User: The target is a type II toxin-antitoxin system death-on-curing family toxin: MSEPHWIARNVADAIHQDQLKRHGGRAGVRDENAIESALARPRNKFSYSMRAKVWELAAAYGYGLARNHGYTDGNKRVAFAVMYTFLGLNGWHLRVSEPEVVVVVTDLAAGEITEPALAKWLKAHGVPEKG

The starting nanobody, numbered sequentially along the chain: QVQLQESGGGLVQAGGSLRLSCAKSGRSLISYMIGWFRQAPGKEREFVAAINGLSLETNYADSVKGRFTILRDKGMNTAYLQMNSLEPEDTAVYYCAARRLKRGGSGEYDFWGQGTQVTVSS

Folding the sequences together gives this model.
């Protein structure tokens, strides 16, 4: 695939602030390197394979953010919101219920969902944006 | 602790339909592979169908393709096996089984229900 539009650090932070505003939680960064590592993960994957699919790159964002715990609060919500936003920037919309999202990100954070499995989940619920 | 409970078995005439249910206690089915297996008297247990609870990808044994459909409900704690065009050869005890997706690899199932009898009369 061609190079996607990436989520920059300032965009991830804005998403985090928005999630705190909507759902509560403490602001701040627990581990700076954890956030940077999570955001680098999809770029690194793309650099190794130009054949990486958009949902695989989105899953790399979500896996890294949920597992690395870089923000003080809201890591699970940020993980989903970043995946959703990345897919949207790159022509895809997720059609999935909020209850299912909650279960998936909870299981992801608990280590029950691998990155490849998360990618398949995104693919199963992704639809192309309207023309 | 994972517990699986099958229901919906019974007696049906050839050509009929039946829906089996597999209810899982505790966590949802979403991070599991869910399978149906069957064992007729004097025969080995055989694979029938499986669904990935997360991706919803399905697999079927050749003998049931086009007749059986495996589904996961939207509540994410129950899987179904819809069995149509039943034949006497489908008579067996049907078992629901599950394994965690994170195990990967071999496809061996860790959690099994007690089974439900399906009898198809000619």
């Amino acid at each position: 695939m061609s190079e996607p539009h990436w989520i920059a650090r300032n965009v991830a932070d804005a998403i985090h602030q928005d999630q705190l505003k909507r759902h509560g939680g403490r602001a701040g960064v627990r581990d700076e390197n954890a956030i940077e590592s999570a955001l680098a993960r999809p770029r690194n994957k793309f650099s190794y394979s130009m054949r990486a699919k958009v949902w695989e790159l989105a899953a790399a964002y979500g896996y890294g953010l949920a597992r690395n715990h870089g923000y003080t609060d809201g890591n699970k919500r940020v993980a989903f919101a970043v995946m959703y936003t990345f897919l949207g920037l790159n022509g895809w919309h997720l059609r999935v219920s909020e209850p299912e999202v909650v279960v998936v990100v909870t299981d992801l954070a608990a280590g029950e969902i691998t990155e490849p499995a998360l990618a398949k989940w995104l693919k199963a619920h992704g639809v192309p944006e309207k023309g | 602790q994972v517990q699986l409970q099958e229901s919906g078995g019974g007696l049906v005439q050839a050509g009929g339909s039946l829906r089996l249910s597999c209810a899982k206690s505790g966590r949802s089915l979403i991070s599991y592979m869910i399978g149906w297996f069957r064992q007729a008297p004097g025969k080995e247990r055989e694979f029938v169908a499986a669904i990935n609870g997360l991706s919803l990808e399905t697999n079927y044994a050749d003998s049931v393709k086009g007749r059986f459909t495996i589904l996961r409900d939207k509540g994410m704690n129950t899987a179904y096996l819809q069995m149509n065009s039943l034949e006497p050869e489908d008579t067996a005890v049907y078992y629901c089984a599950a394994r965690r997706l994170k195990r990967g690899g071999s496809g061996e199932y860790d959690f099994w229900g007690q089974g439900t009898q399906v009898t198809v009369s000619s």

Reply: Every structure and binding outcome here is computed, not measured.

User: What does Leu54Phe + Ser55Thr + Arg100Tyr do to the nanobody?

Reply: In CDR2, Leu54 rests against the target's Ile113, Ala117 and Trp121, and Ser55 grazes its Lys120 and Ala124. In CDR3, Arg100 forms a salt bridge with the target's Glu112. With these substitutions, predicted binding is far weaker, and no reliable pose emerges. Crowding at 54 or the lost charge at 100 could be responsible, but this step cannot separate them.

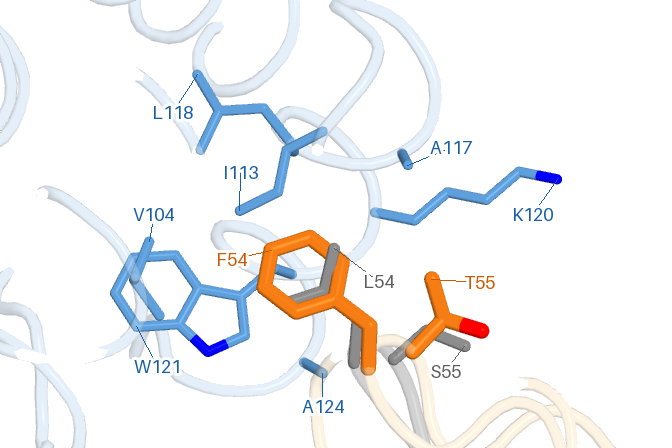
Leu54Phe and Ser55Thr near the target's Ile113, Ala117, Lys120 and Trp121, with old side chains gray, new ones orange and target residues blue. Only one of the repeated predictions is pictured each time, with dashes for its possible hydrogen bonds; the text counts only contacts that most of the models share.

User: What about Ser31Asp, in CDR1? The serine donates a hydrogen bond to the target's Asp107.

Reply: It is predicted to impair binding severely, leaving no dependable complex. Replacing a hydroxyl with a carboxylate probably turns that hydrogen bond into repulsion between two acids.

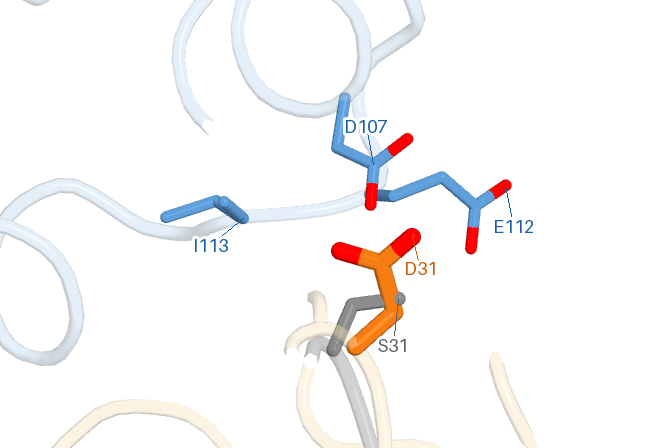
Ser31Asp laid onto the parent's pose, near the target's Asp107, Glu112 and Ile113.

User: And Leu54Phe alone, where leucine meets the target's Ile113, Ala117 and Trp121?

Reply: The nanobody is much less likely to bind, by the model, and finds no settled position. Phenylalanine is also hydrophobic, so the likely problem is shape: a broad, rigid ring may not fit where leucine does. This substitution could by itself account for the first step's result.

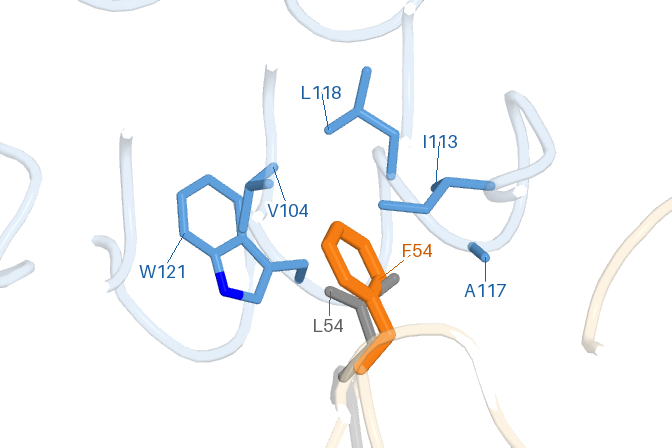
Leu54Phe among the target's Val104, Ile113, Ala117 and Trp121.

User: How does Ser28Gly + Arg103Asp fare? Ser28 in CDR1 just brushes the target's Val103, and Arg103 in CDR3 has no lasting contact.

Reply: The modelled interface improves, and this becomes the parent sequence. Neither new residue holds a steady contact, though the nanobody's framework Met76 now also leans on the target's Pro99. The loops may settle differently, but the contacts do not show which substitution helps.

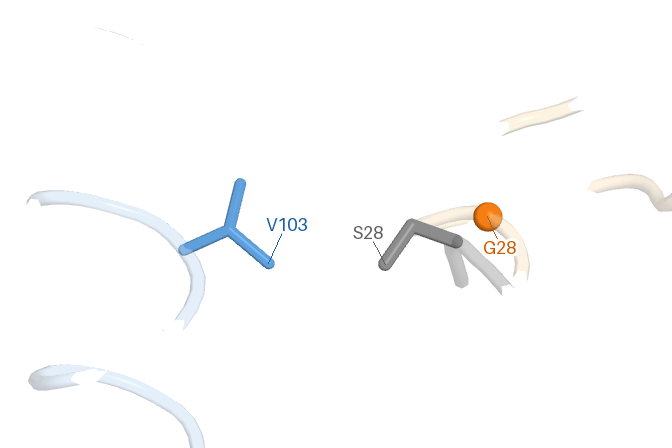
Ser28Gly beside the target's Val103.

User: What happens with Arg27Ser + Leu54Val + Ser55Val?

Reply: Arg27 in CDR1 pairs with the target's Asp107, Leu54 sits on its hydrophobic patch around Ile113, and Ser55 now lies against its Lys120. Predicted binding becomes much weaker, without a trustworthy pose. Serine gives up the salt bridge and valine at 54 may leave the patch underfilled, though neither effect is isolated.

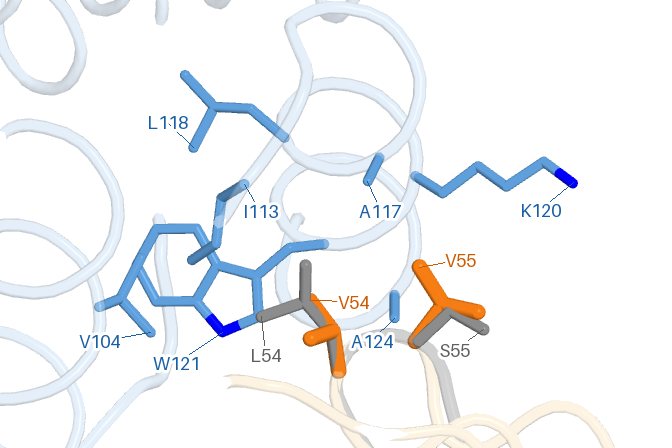
Leu54Val and Ser55Val laid onto the parent's pose, near the target's Ile113, Ala117, Lys120 and Trp121.

User: Next is Ile30Leu + Ser31Trp + Arg100His. Ile30 in CDR1 touches the target's Glu100 and Val103, while Ser31 and Arg100 bond to its Asp107 and Glu112.

Reply: The modelled interface deteriorates sharply, and the nanobody cannot be placed with confidence. Tryptophan is probably too bulky for the serine's place, and a shorter, mostly neutral histidine is a poor stand-in for arginine. The effect of leucine at 30 is hidden among these.

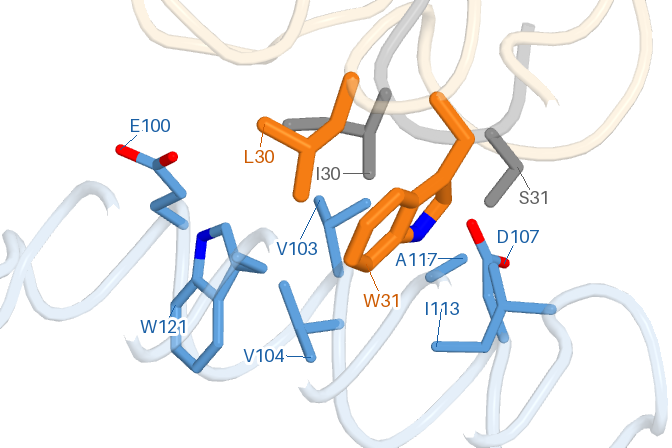
Ile30Leu and Ser31Trp near the target's Glu100, Val103, Val104 and Asp107.

User: What does Arg100Leu do by itself, given the arginine's salt bridge to the target's Glu112?

Reply: Predicted binding is far weaker, with no convincing complex. Leucine offers the glutamate neither charge nor hydrogen bonds. The nanobody's Lys102 also pairs with that glutamate in the parent sequence, but apparently cannot make up for the loss.

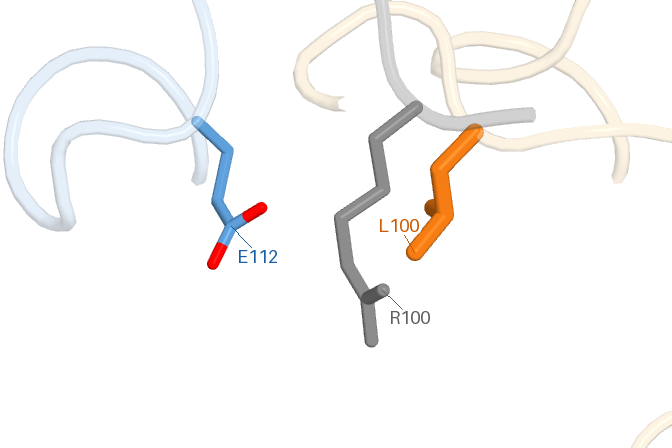
Arg100Leu beside the target's Glu112.

User: And Arg27Glu + Ile30Tyr + Arg100Met? The arginines pair with the target's Asp107 and Glu112, and Ile30 contacts its Glu100 and Val103.

Reply: This combination is predicted to impair binding greatly, and no clear pose remains. Losing the charge at 100 may be enough, as the previous step suggests. Glutamate at 27 would also face another acid, and tyrosine may crowd the target's helix.

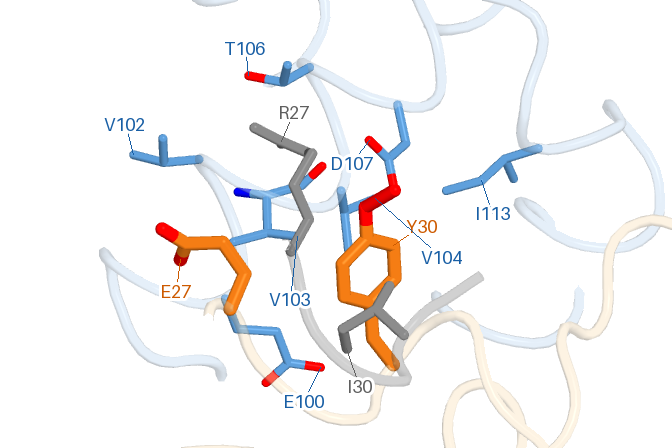
Arg27Glu and Ile30Tyr near the target's Glu100, Val103, Thr106 and Asp107.

User: How about Arg27Glu + Leu54Glu + Ser55Tyr? The old residues meet the target at Asp107, the Ile113 patch and Lys120, respectively.

Reply: By the model, binding is far less likely, and the placement is unreliable. Plausible costs are charge repulsion at 27 and a carboxylate pressed onto a hydrophobic surface at 54. Tyrosine's share is unknown.

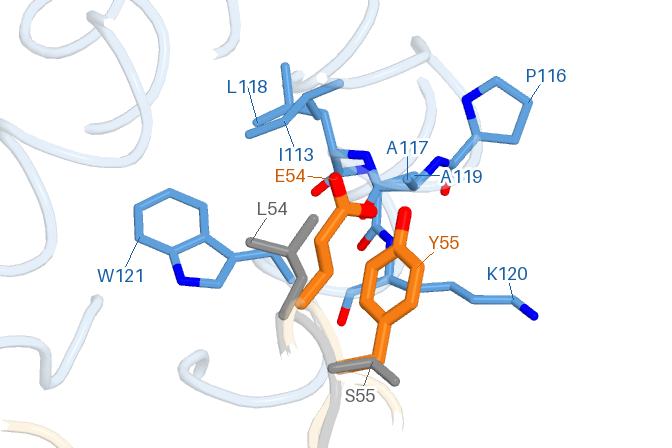
Leu54Glu and Ser55Tyr laid onto the parent's pose, near the target's Ile113, Ala117, Lys120 and Trp121.

User: What about Leu29Ile, at a CDR1 position with no steady target contact?

Reply: Predicted binding is stronger, and the substitution joins the parent sequence. Ile29 makes no steady contact either, but nearby Ser31 now nestles against the target's Asp107 as well as hydrogen bonding to it. The beta-branched side chain may help by adjusting the loop's shape.

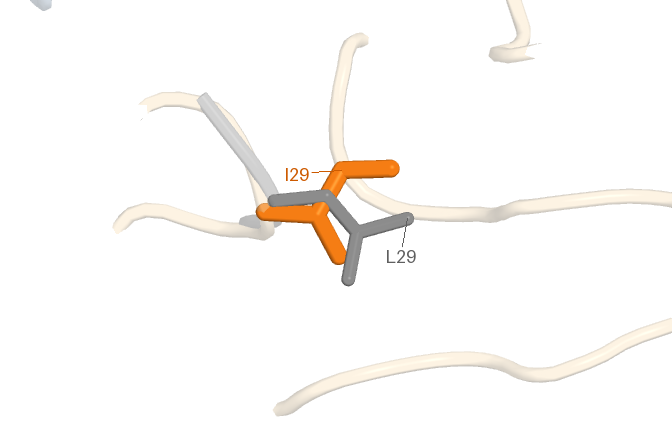
Leu29Ile, with no target residue close enough to be drawn.

User: What comes of Leu54Asn + Ser55Tyr + Glu57Ile, all in CDR2?

Reply: Leu54 currently touches the target's Val104, Ile113, Ala117 and Trp121. Ser55 skims its Lys120 and Ala124, and Glu57 forms a salt bridge with that lysine. The modelled interface deteriorates badly, leaving no credible pose. A polar amide on the hydrophobic patch and the missing salt bridge are both likely contributors.

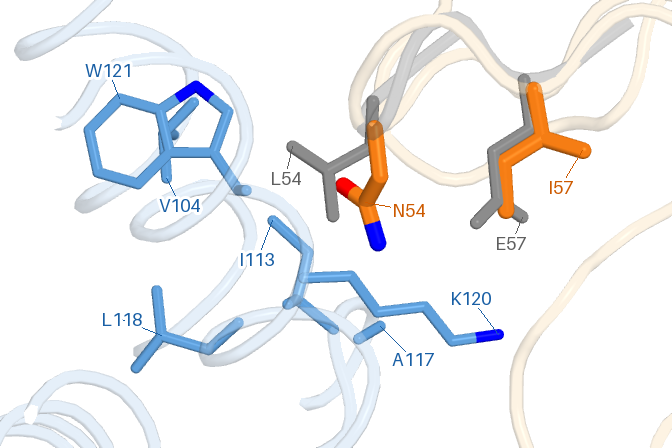
Leu54Asn and Glu57Ile laid onto the parent's pose, near the target's Ile113, Lys120 and Trp121.

User: And Ser55Thr alone, where serine only grazes the target's Lys120 and Ala124?

Reply: Predicted binding is essentially unchanged, so the parent sequence keeps serine. Threonine does rest against the target's Lys120, presumably through its extra methyl group. The position has some room, but a closer contact is not automatically a gain.

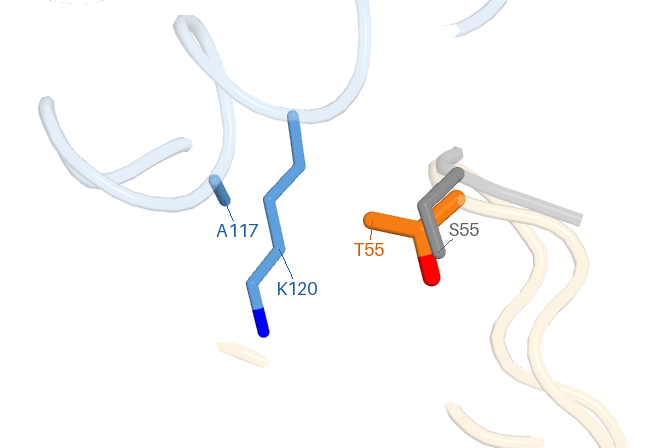
Ser55Thr near the target's Ala117 and Lys120.

User: What does Met33Phe + Ser55Val + Glu108Gly do? Met33 in CDR1 and Glu108 in CDR3 have no lasting target contacts, and Ser55 has only those glancing ones.

Reply: It is predicted to improve binding, and all three substitutions enter the parent sequence. Val55 lies against the target's Lys120 and Trp121, while Phe33 and Gly108 make no steady contact. Valine may extend the hydrophobic contact beside Leu54, but indirect effects of the other two could matter as much.

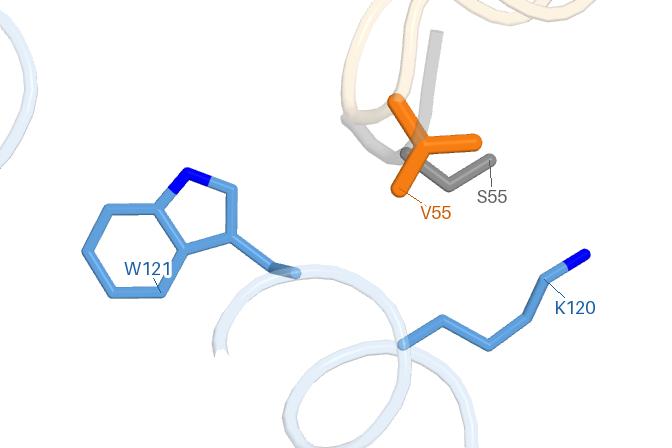
Ser55Val beside the target's Lys120 and Trp121.

User: Next is Ser31Phe + Leu54Phe + Lys102Gly. Ser31 sits against the target's Asp107, Leu54 covers its Ile113 patch, and Lys102 lies along its Glu112 in a salt bridge.

Reply: Predicted binding is much weaker, with no well-defined pose. Phenylalanine at 54 is already costly alone, and a ring at 31 cannot keep the serine's hydrogen bond. The step therefore says little about how much the lysine matters.

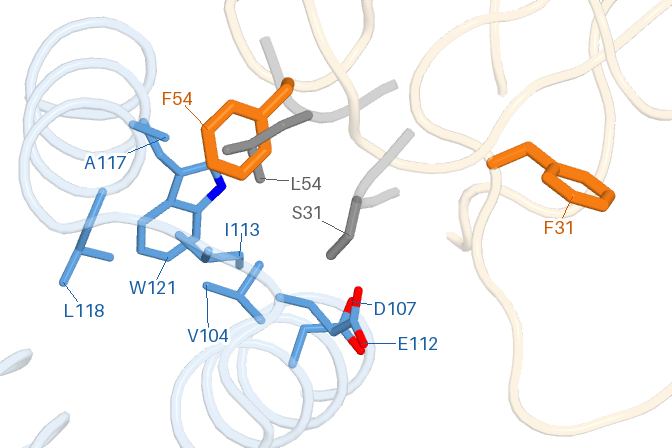
Ser31Phe and Leu54Phe near the target's Asp107, Ile113, Ala117 and Trp121.

User: What about Ser31Asn? The serine both hydrogen bonds to the target's Asp107 and fits closely against it.

Reply: The design is far less likely to bind, by the model. Asn31 still hydrogen bonds to the aspartate, but the close packing is gone. Together with Ser31Asp, this suggests that the site needs small size as well as a hydrogen bond donor.

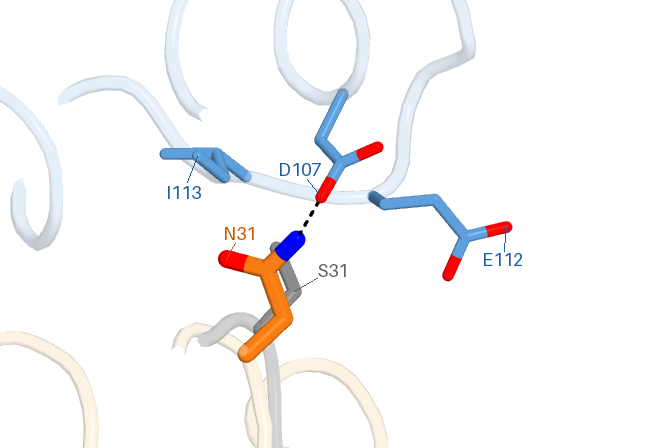
Ser31Asn near the target's Asp107, Glu112 and Ile113.

User: How does Arg27Leu + Leu54Trp fare? Arg27 now touches the target's Thr106 while pairing with its Asp107, and Leu54 still meets its Ile113, Ala117 and Trp121.

Reply: The modelled interface deteriorates severely, and no pose is dependable. Tryptophan probably overfills a site that already disfavors phenylalanine. Leucine at 27 also forfeits a salt bridge, so the cause may be shared.

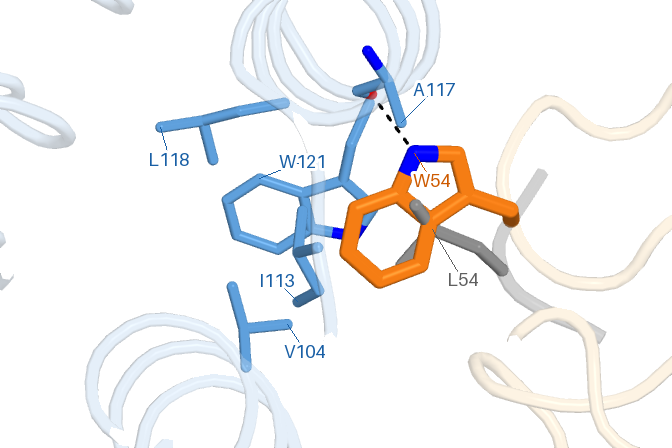
Leu54Trp among the target's Val104, Ile113, Ala117 and Trp121.

User: And Glu57Arg, at the salt bridge with the target's Lys120?

Reply: Predicted binding is weaker, though the drop is smaller than for the single substitutions at 31, 54 and 100. Arg57 keeps no steady target contact. It probably turns away from the like-charged lysine.

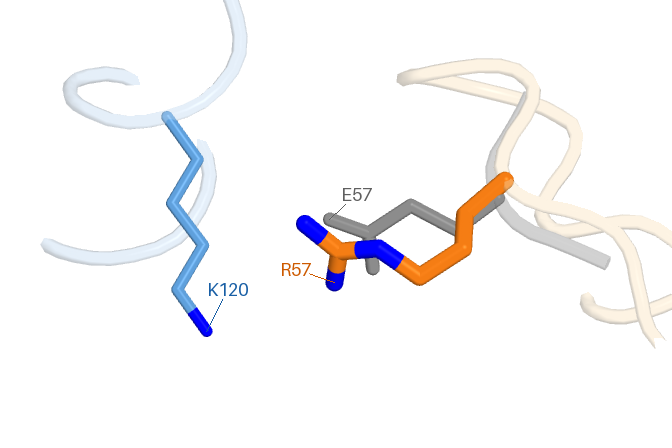
Glu57Arg near the target's Lys120.

User: What about Ile30Leu + Ser31Gly + Glu57Asp? Ile30 contacts the target's Glu100, Val103 and Val104, Ser31 bonds to its Asp107, and Glu57 pairs with its Lys120.

Reply: Together they are predicted to impair binding heavily, with no reliable complex. Glycine lacks the hydroxyl, leucine branches differently, and aspartate may fall short of the lysine. Any of these modest-looking changes could contribute.

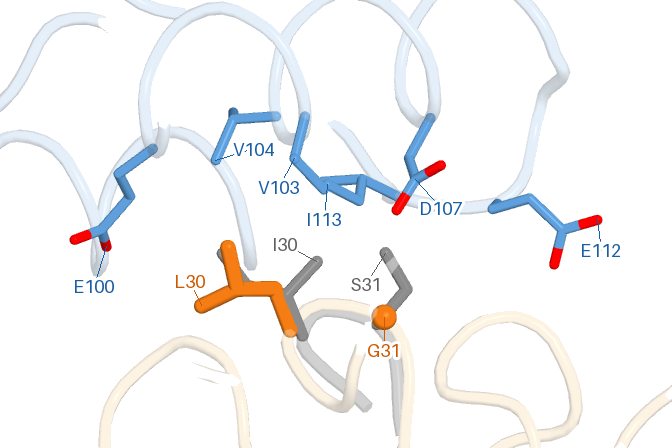
Ile30Leu and Ser31Gly near the target's Glu100, Val103, Val104 and Asp107.

User: Which design comes out best, and what does this target want from a binder?

Reply: The best carries Ser28Gly + Leu29Ile + Met33Phe + Ser55Val + Arg103Asp + Glu108Gly. Its predicted binding is far stronger than the starting nanobody's, and its interface is modelled with confidence.

Its sequence: QVQLQESGGGLVQAGGSLRLSCAKSGRGIISYFIGWFRQAPGKEREFVAAINGLVLETNYADSVKGRFTILRDKGMNTAYLQMNSLEPEDTAVYYCAARRLKDGGSGGYDFWGQGTQVTVSS

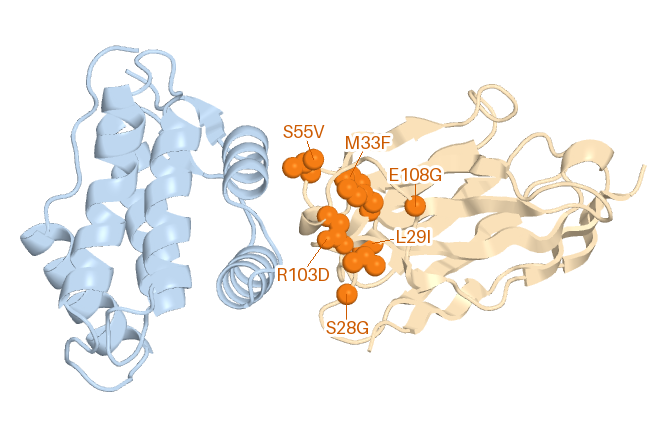
The whole final complex, with the target pale blue, the nanobody pale orange and side chains that differ from the start as orange spheres.

The predictions favor a nanobody that complements the target's charges and fits its hydrophobic patch closely. Single substitutions give the clearest evidence: small, hydrogen-bonding Ser31 at the target's Asp107, aliphatic Leu54 on its Ile113, Ala117 and Trp121, positive Arg100 at its Glu112 and, less critically, negative Glu57 at its Lys120.

Arg27 pairs with the target's Asp107, Lys102 with its Glu112, and Ile30 covers its Glu100, Val103 and Val104. These look worth keeping, although they change only alongside other residues. Framework Arg72, paired with the target's Glu100, and Met76, against its Pro99 and Glu100, are untested.

The predicted gains come from steps that leave these contacts intact and alter neighboring loop positions, including a small hydrophobic valine at 55. The predictions argue against an aromatic ring at 54, anything larger than serine at 31, loss of the positive charge at 100, and like charges facing each other across the interface.